The target is acyl carrier protein from Bacteroidota.

Target sequence: METTEIKEKISEALVSVLGHSNFETNDELTAQDVDGWDSLSHMMIITKIEEQFDIKFKLRDLNKLKNLGSLVSVIQGKI

Starting nanobody, numbered sequentially along the chain: QVQLVESGGGLVQAGGSLRLSCAASGSISGLDTTGWYRQAPGKERELVAAIRLKGDVTYYADSVKGRFTISRDNAKNTVYLQMNSLKPEDTAVYYCAAIWGPFIAWYWGQGTQVTVSS

Predicted complex (target, then binder):
């Protein structure tokens, strides 16, 4: 699966949980850049991504995440 | 380091109630959100309920709304899940999870078994 497609699916998860699309899908995107992306919605976003890609994050995976780029990288390693 | 200890699980008849506890200890400064996940045999893990420890903002999965209540006691560093009107489909291992913020840190407890008999 290409990086662009992975980012599109992540964007769908963000919109689904946060209710808006006011963000750009660059590798440096962090939660601070996106309205409503807090610790609570982060739990919901991760769950939605697991459903979309049919994957399960381990604790080690979750603690590696720093931004959109690292999220893409971890997903690629699991699909 | 951080330790999360779940308790309160057990066997209960359908329609019954249980209260789960998640006690946090160690380096817990800055802990922002605690949530409960569950995983039934042969099913994927799901987020059941979560509470932001400042401001008491809560989330509930649709499958538990109106039956489960999440709350906190900051003096004891403990988050509770009150589970009422339990159904056999609520049978699962329940895990508490704690995070300090998006992309910061996650911790999980060992889990506590909840079994609801018909």
């Amino acid at each position: 699966m290409e990086t662009t497609e992975i980012k599109e699916k992540i964007s769908e998860a963000l919109v689904s949980v946060l209710g808006h699309s006011n963000f750009e899908t660059n590798d440096e995107l962090t939660a601070q850049d996106v309205d409503g992306w807090d610790s609570l919605s982060h739990m919901m976003i991760i769950t939605k991504i697991e459903e979309q890609f049919d994957i399960k994050f381990k604790l080690r995976d979750l603690n590696k995440l720093k931004n959109l780029g690292s999220l893409v990288s971890v997903i690629q390693g699991k699909i | 380091q951080v330790q999360l200890v779940e308790s309160g699980g057990g066997l209960v008849q359908a329609g019954g109630s249980l209260r789960l506890s998640c006690a946090a200890s160690g380096s817990i400064s800055g802990l922002d959100t605690t949530g409960w996940y569950r995983q039934a045999p042969g099913k994927e893990r799901e987020l059941v309920a979560a509470i932001r420890l400042k401001g008491d903002v809560t989330y509930y999965a649709d499958s538990v709304k109106g039956r489960f209540t999440i709350s906190r006691d900051n003096a004891k560093n403990t988050v509770y899940l009150q589970m009422n009107s339990l159904k056999p489909e609520d049978t699962a291992v329940y895990y508490c999870a704690a995070i300090w913020g998006p992309f910061i840190a996650w911790y999980w407890g060992q889990g506590t078994q909840v079994t609801v008999s018909s």

All structures and binding outcomes here come from computation, not experiment.

## Trial 1

Q: What happens when the binder's CDR3 takes Gly101 to Ser?

A: Predicted binding is unchanged, and the parent sequence stays. Either residue only grazes target Ser39.

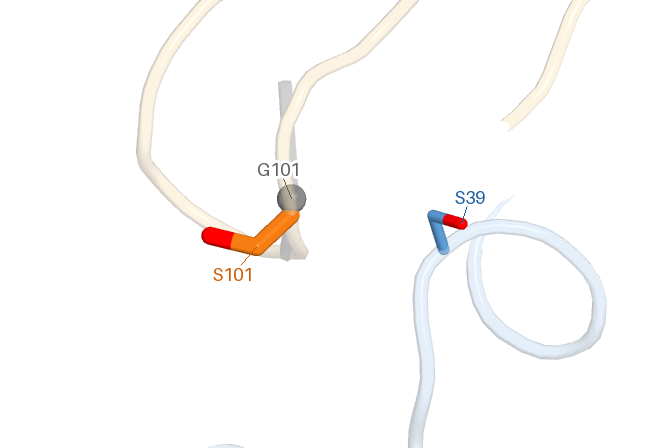
Gly101 to Ser beside target Ser39, with old side chains gray, new ones orange and target residues blue. These views use one predicted model apiece and draw its polar contacts as dashes; only those that persist from model to model count as bonds in the text.

## Trial 2

Q: How do Asp32 to Gly and Thr33 to Ser in CDR1 fare with Ala105 to Asp in CDR3?

A: They bring a predicted gain and enter the parent sequence. Gly32 gives up a hydrogen bond to target Ser39, while Ser33 keeps its own and adds another to the target's Leu40 backbone. Negatively charged Asp105 forms a salt bridge with target Lys66. No single mutation can take the credit.

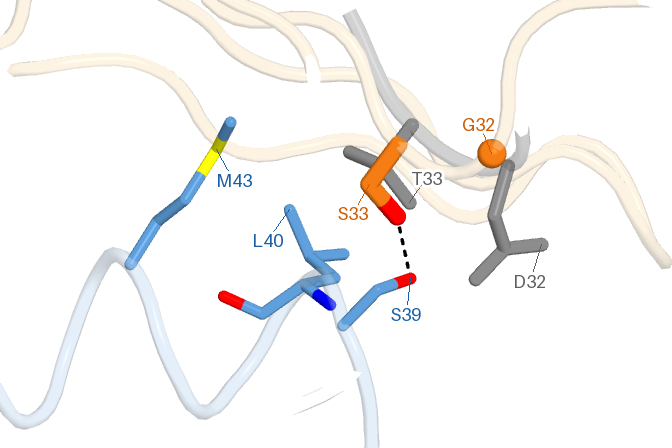
Thr33 to Ser and Asp32 to Gly, with target Ser39, Leu40 and Met43.

## Trial 3

Q: What about Ala50 to Leu in CDR2, plus Pro102 to Gly and Phe103 to Tyr in CDR3?

A: A large predicted loss rules out the set. In the parent sequence, Pro102 and Phe103 rest against target Ala31, Trp37 and His42. The variant cannot be placed reliably, so its contacts are unknown. Glycine may loosen the loop, or leucine may crowd the interface.

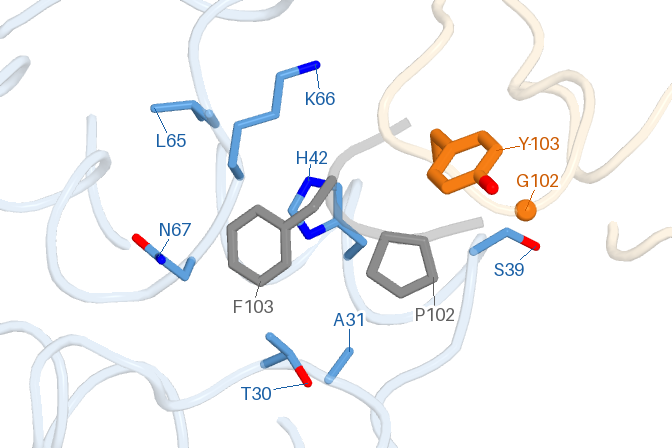
Phe103 to Tyr and Pro102 to Gly, overlaid on the earlier pose near target Ala31, His42 and Lys66.

## Trial 4

Q: Does Thr34 to Val in CDR1 matter?

A: Yes, it gives a predicted gain and is carried forward. Both residues merely brush target Met43, so contacts do not explain the result. Replacing a hydroxyl with a methyl might help the binder's own packing.

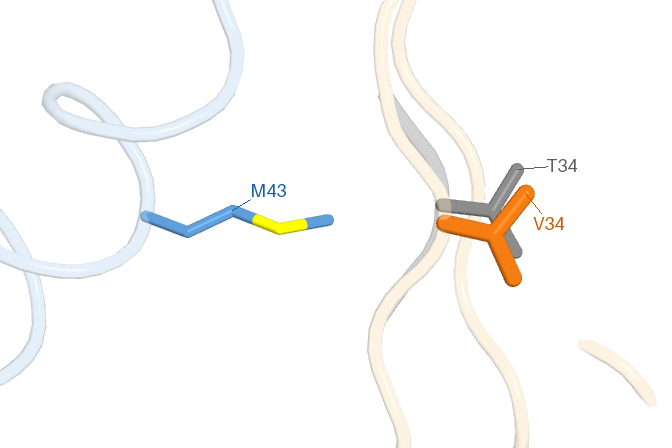
Thr34 to Val near target Met43.

## Trial 5

Q: What follows from Pro102 to Gln, Asp105 to Gln and Trp106 to Thr, all in CDR3?

A: The predicted loss is large, and none is kept. Trp106 had lain against target His42, Met43 and Leu62, a surface that small threonine probably cannot cover. With no dependable model of the complex, the cause stays uncertain.

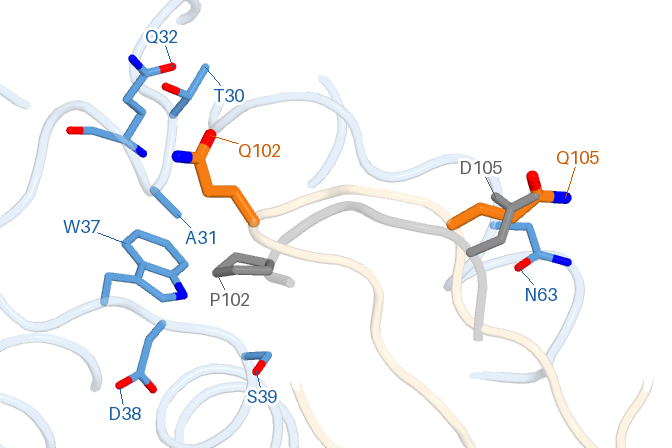
Pro102 to Gln and Asp105 to Gln, with target Ala31, Trp37, Asp38 and Asn63.

## Trial 6

Q: How does CDR3 respond to Trp100 to Asp?

A: The prediction holds level, so Trp100 remains. Neither side chain makes much contact with target Ser39, which may be why such different chemistry is tolerated.

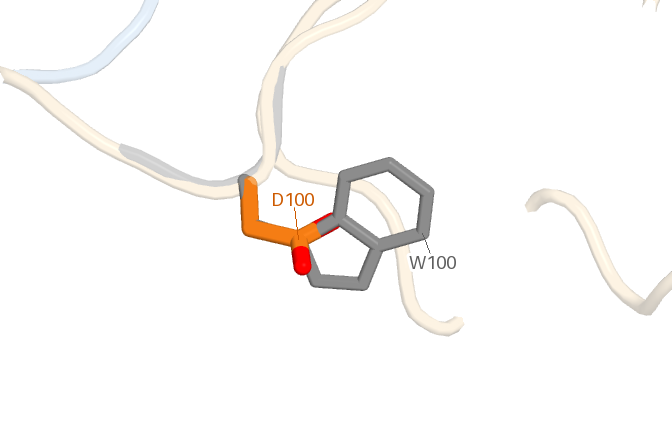
Trp100 to Asp, with no target residue close enough to draw.

## Trial 7

Q: What does Ile104 to Leu in CDR3 do?

A: It earns a predicted gain and joins the parent sequence. Isoleucine had no stable contact, whereas leucine settles against target Ser39 and His42. Branching farther from the backbone may suit this surface. Nearby, binder Trp106 reaches target Ile46, while binder Pro102 leaves target Ala31, Trp37 and Asp38.

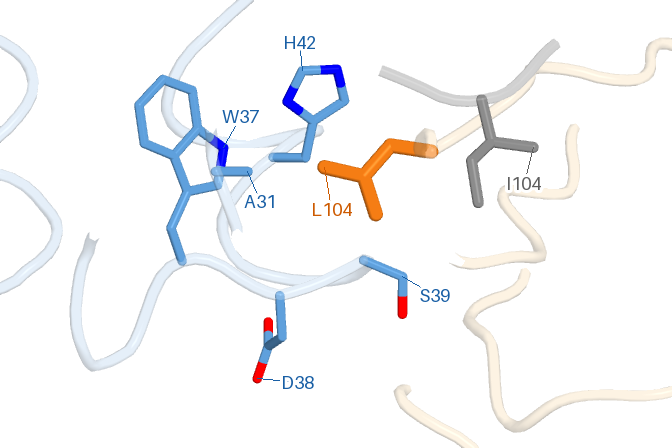
Ile104 to Leu among target Ala31, Trp37, Asp38, Ser39 and His42.

## Trial 8

Q: What is the effect of Trp106 to Ile in CDR3?

A: There is a large predicted loss, so tryptophan stays. Isoleucine retains contact with target Leu62 and the backbone hydrogen bond to target Asn63, but loses the target's His42, Met43 and Ile46. Being hydrophobic seems insufficient here without the breadth of a ring.

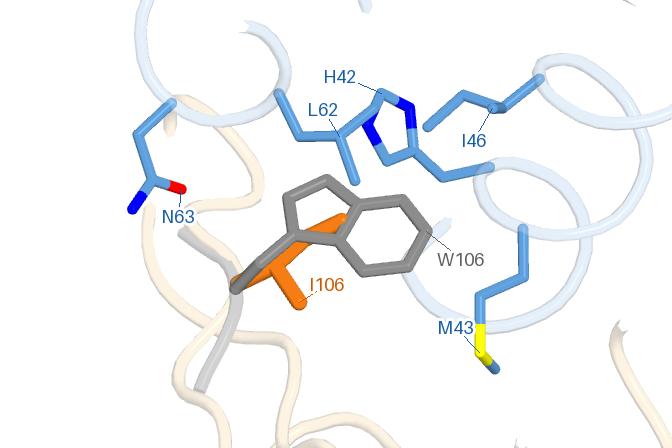
Trp106 to Ile, with target His42, Met43, Ile46, Leu62 and Asn63.

## Trial 9

Q: What if CDR1 regains a starting residue through Ser33 to Thr?

A: Neither gain nor loss is predicted, and Ser33 is retained. Threonine preserves the hydrogen bonds to target Ser39 and Leu40 and adds contact with target Met43. The shared hydroxyl appears more important than the extra methyl.

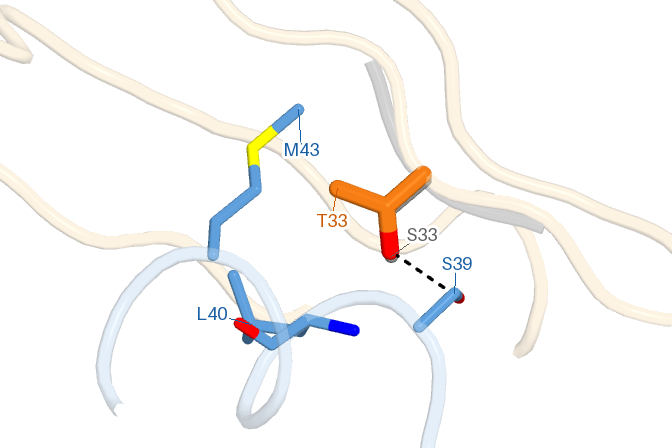
Ser33 to Thr beside target Ser39, Leu40 and Met43.

## Trial 10

Q: How does Asp105 to Glu in CDR3 fare?

A: Predicted binding is about the same, leaving Asp105 in place. The longer acid loses the salt bridge to target Lys66 and only skims target Asn63, suggesting that this bridge contributes little.

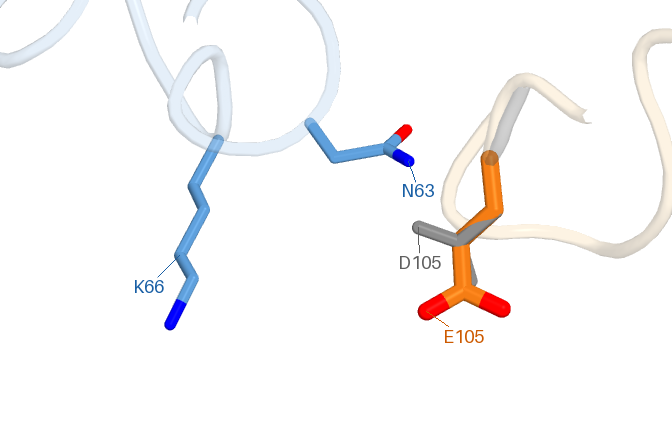
Asp105 to Glu, with target Asn63 and Lys66.

## Trial 11

Q: What does Phe103 to Tyr in CDR3 do alone?

A: It is neutral in the prediction and is not adopted. By now phenylalanine scarcely meets target Lys66, and tyrosine finds no lasting contact. This hints that the other mutations drove the loss in trial 3, although the parent sequence has since changed.

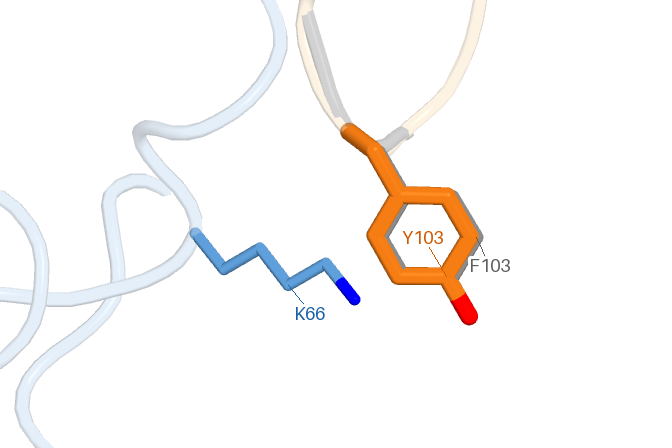
Phe103 to Tyr near target Lys66.

## Trial 12

Q: What comes of Ile99 to Phe in CDR3?

A: A large predicted loss results, and isoleucine stays. Both residues touch target Ser39, His42 and Met43, but binder Leu104 now loses target Ser39, and binder Arg45 loses a hydrogen bond to the target's Phe57 backbone. The bulkier ring may push the surrounding interface out of position.

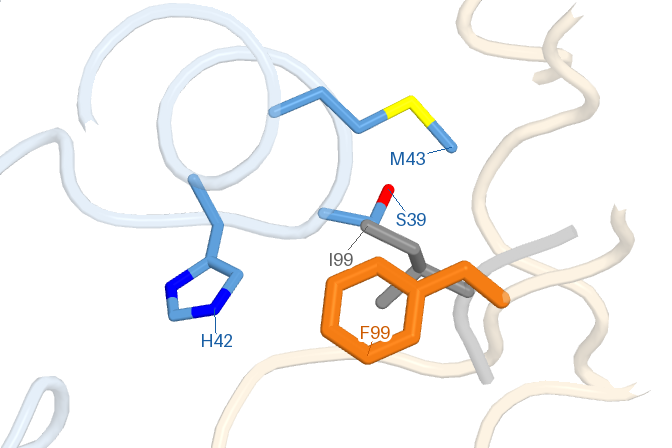
Ile99 to Phe against target Ser39, His42 and Met43.

## Trial 13

Q: How about Arg52 to Ser in CDR2 with Ile99 to Val in CDR3?

A: The pair shows a predicted loss and is dropped. Short, uncharged serine forfeits arginine's salt bridge to target Asp38 and most of its contact with target Leu40. Valine no longer reaches target His42. Either mutation could be responsible.

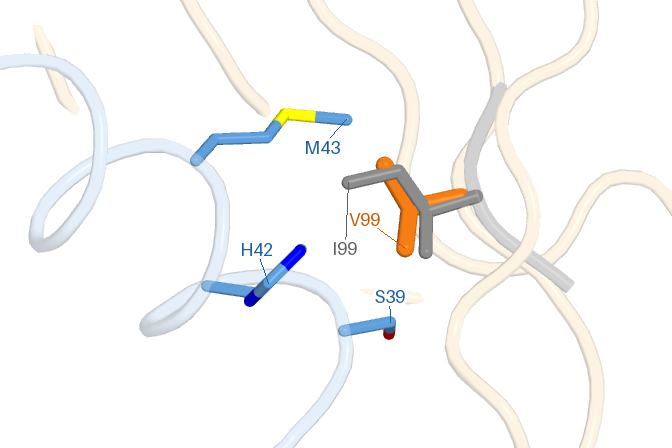
Ile99 to Val, with target Ser39, His42 and Met43.

## Trial 14

Q: Where does Leu104 to Pro in CDR3 lead?

A: It leads to a large predicted loss, so leucine remains. Proline gives up target Ser39 and His42, and binder Trp106 loses target Ile46. Like isoleucine earlier, proline seems unable to fill this spot, and its ring may also distort the loop.

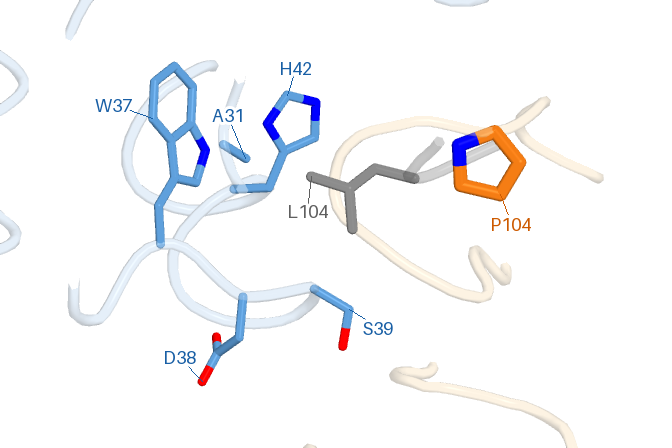
Leu104 to Pro near target Ala31, Trp37, Asp38, Ser39 and His42.

## Trial 15

Q: What do Tyr59 to Lys in CDR2 and Pro102 to Trp in CDR3 do together?

A: They produce a predicted loss, and the parent sequence stands. Lysine touches target Leu40 in place of Met44, while tryptophan keeps a backbone hydrogen bond to target Gln32 and adds packing there. Binder Leu47 also loses target Met43. Poorer cover of the methionines is a plausible cause, but neither mutation is tested alone.

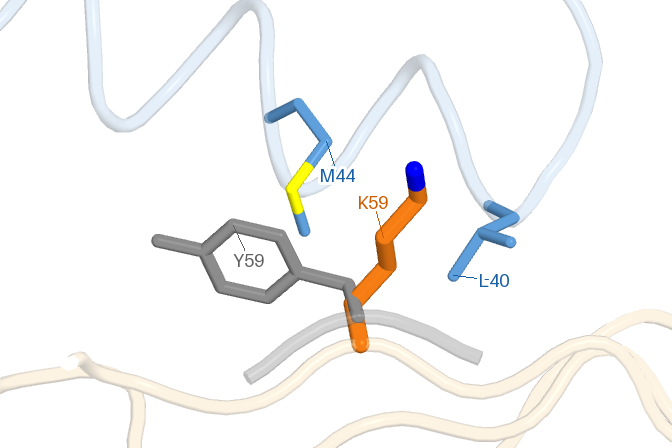
Tyr59 to Lys, with target Leu40 and Met44.

## Trial 16

Q: What results from Val57 to Ala in CDR2 with Trp106 to Tyr in CDR3?

A: The outcome is a predicted gain, and both are kept. Alanine largely withdraws from target Leu40. Tyrosine lets go of target Ile46 but holds the target's His42, Met43 and Leu62, along with the backbone hydrogen bond to Asn63. Binder Ala50, Phe103 and Leu104 pick up target Met43, Lys66 and Asp38, respectively. The smaller side chains may let their neighbours settle closer, though their separate effects are unknown.

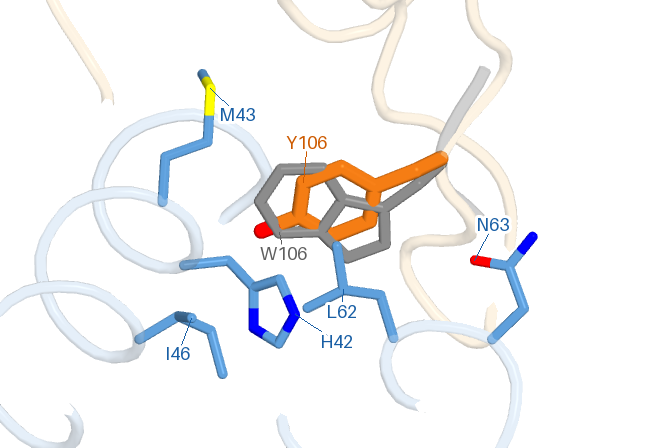
Trp106 to Tyr, with target His42, Met43, Ile46, Leu62 and Asn63.

## What the target wants

The best design, a large predicted gain over the start, carries Asp32 to Gly, Thr33 to Ser, Thr34 to Val, Val57 to Ala, Ile104 to Leu, Ala105 to Asp and Trp106 to Tyr.

Final sequence: QVQLVESGGGLVQAGGSLRLSCAASGSISGLGSVGWYRQAPGKERELVAAIRLKGDATYYADSVKGRFTISRDNAKNTVYLQMNSLKPEDTAVYYCAAIWGPFLDYYWGQGTQVTVSS

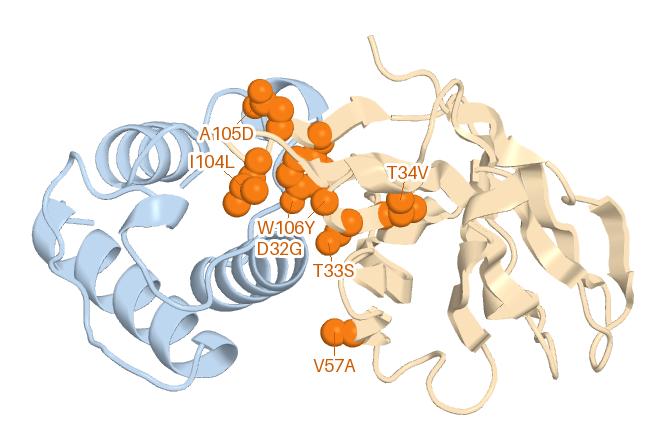
The final complex, with the target pale blue, the binder pale orange and side chains that differ from the start as orange spheres.

The predictions favor a closely fitted, hydrophobic CDR3 over target Ser39, His42, Met43 and Leu62. On the binder, that means isoleucine at 99, leucine at 104 and an aromatic ring at 106. In CDR1, they favor valine at 34 and accept serine or threonine at 33 to hydrogen bond with target Ser39.

Binder Arg52, paired with target Asp38, and binder Tyr59, against target Met44, look worth keeping, though that evidence comes from combined mutations. Binder positions 100, 101, 103 and 105 tolerate the single mutations tried.

The predictions argue against phenylalanine at 99, proline at 104 and losing the ring at 106. At these positions, side-chain shape appears to matter more than hydrophobicity alone.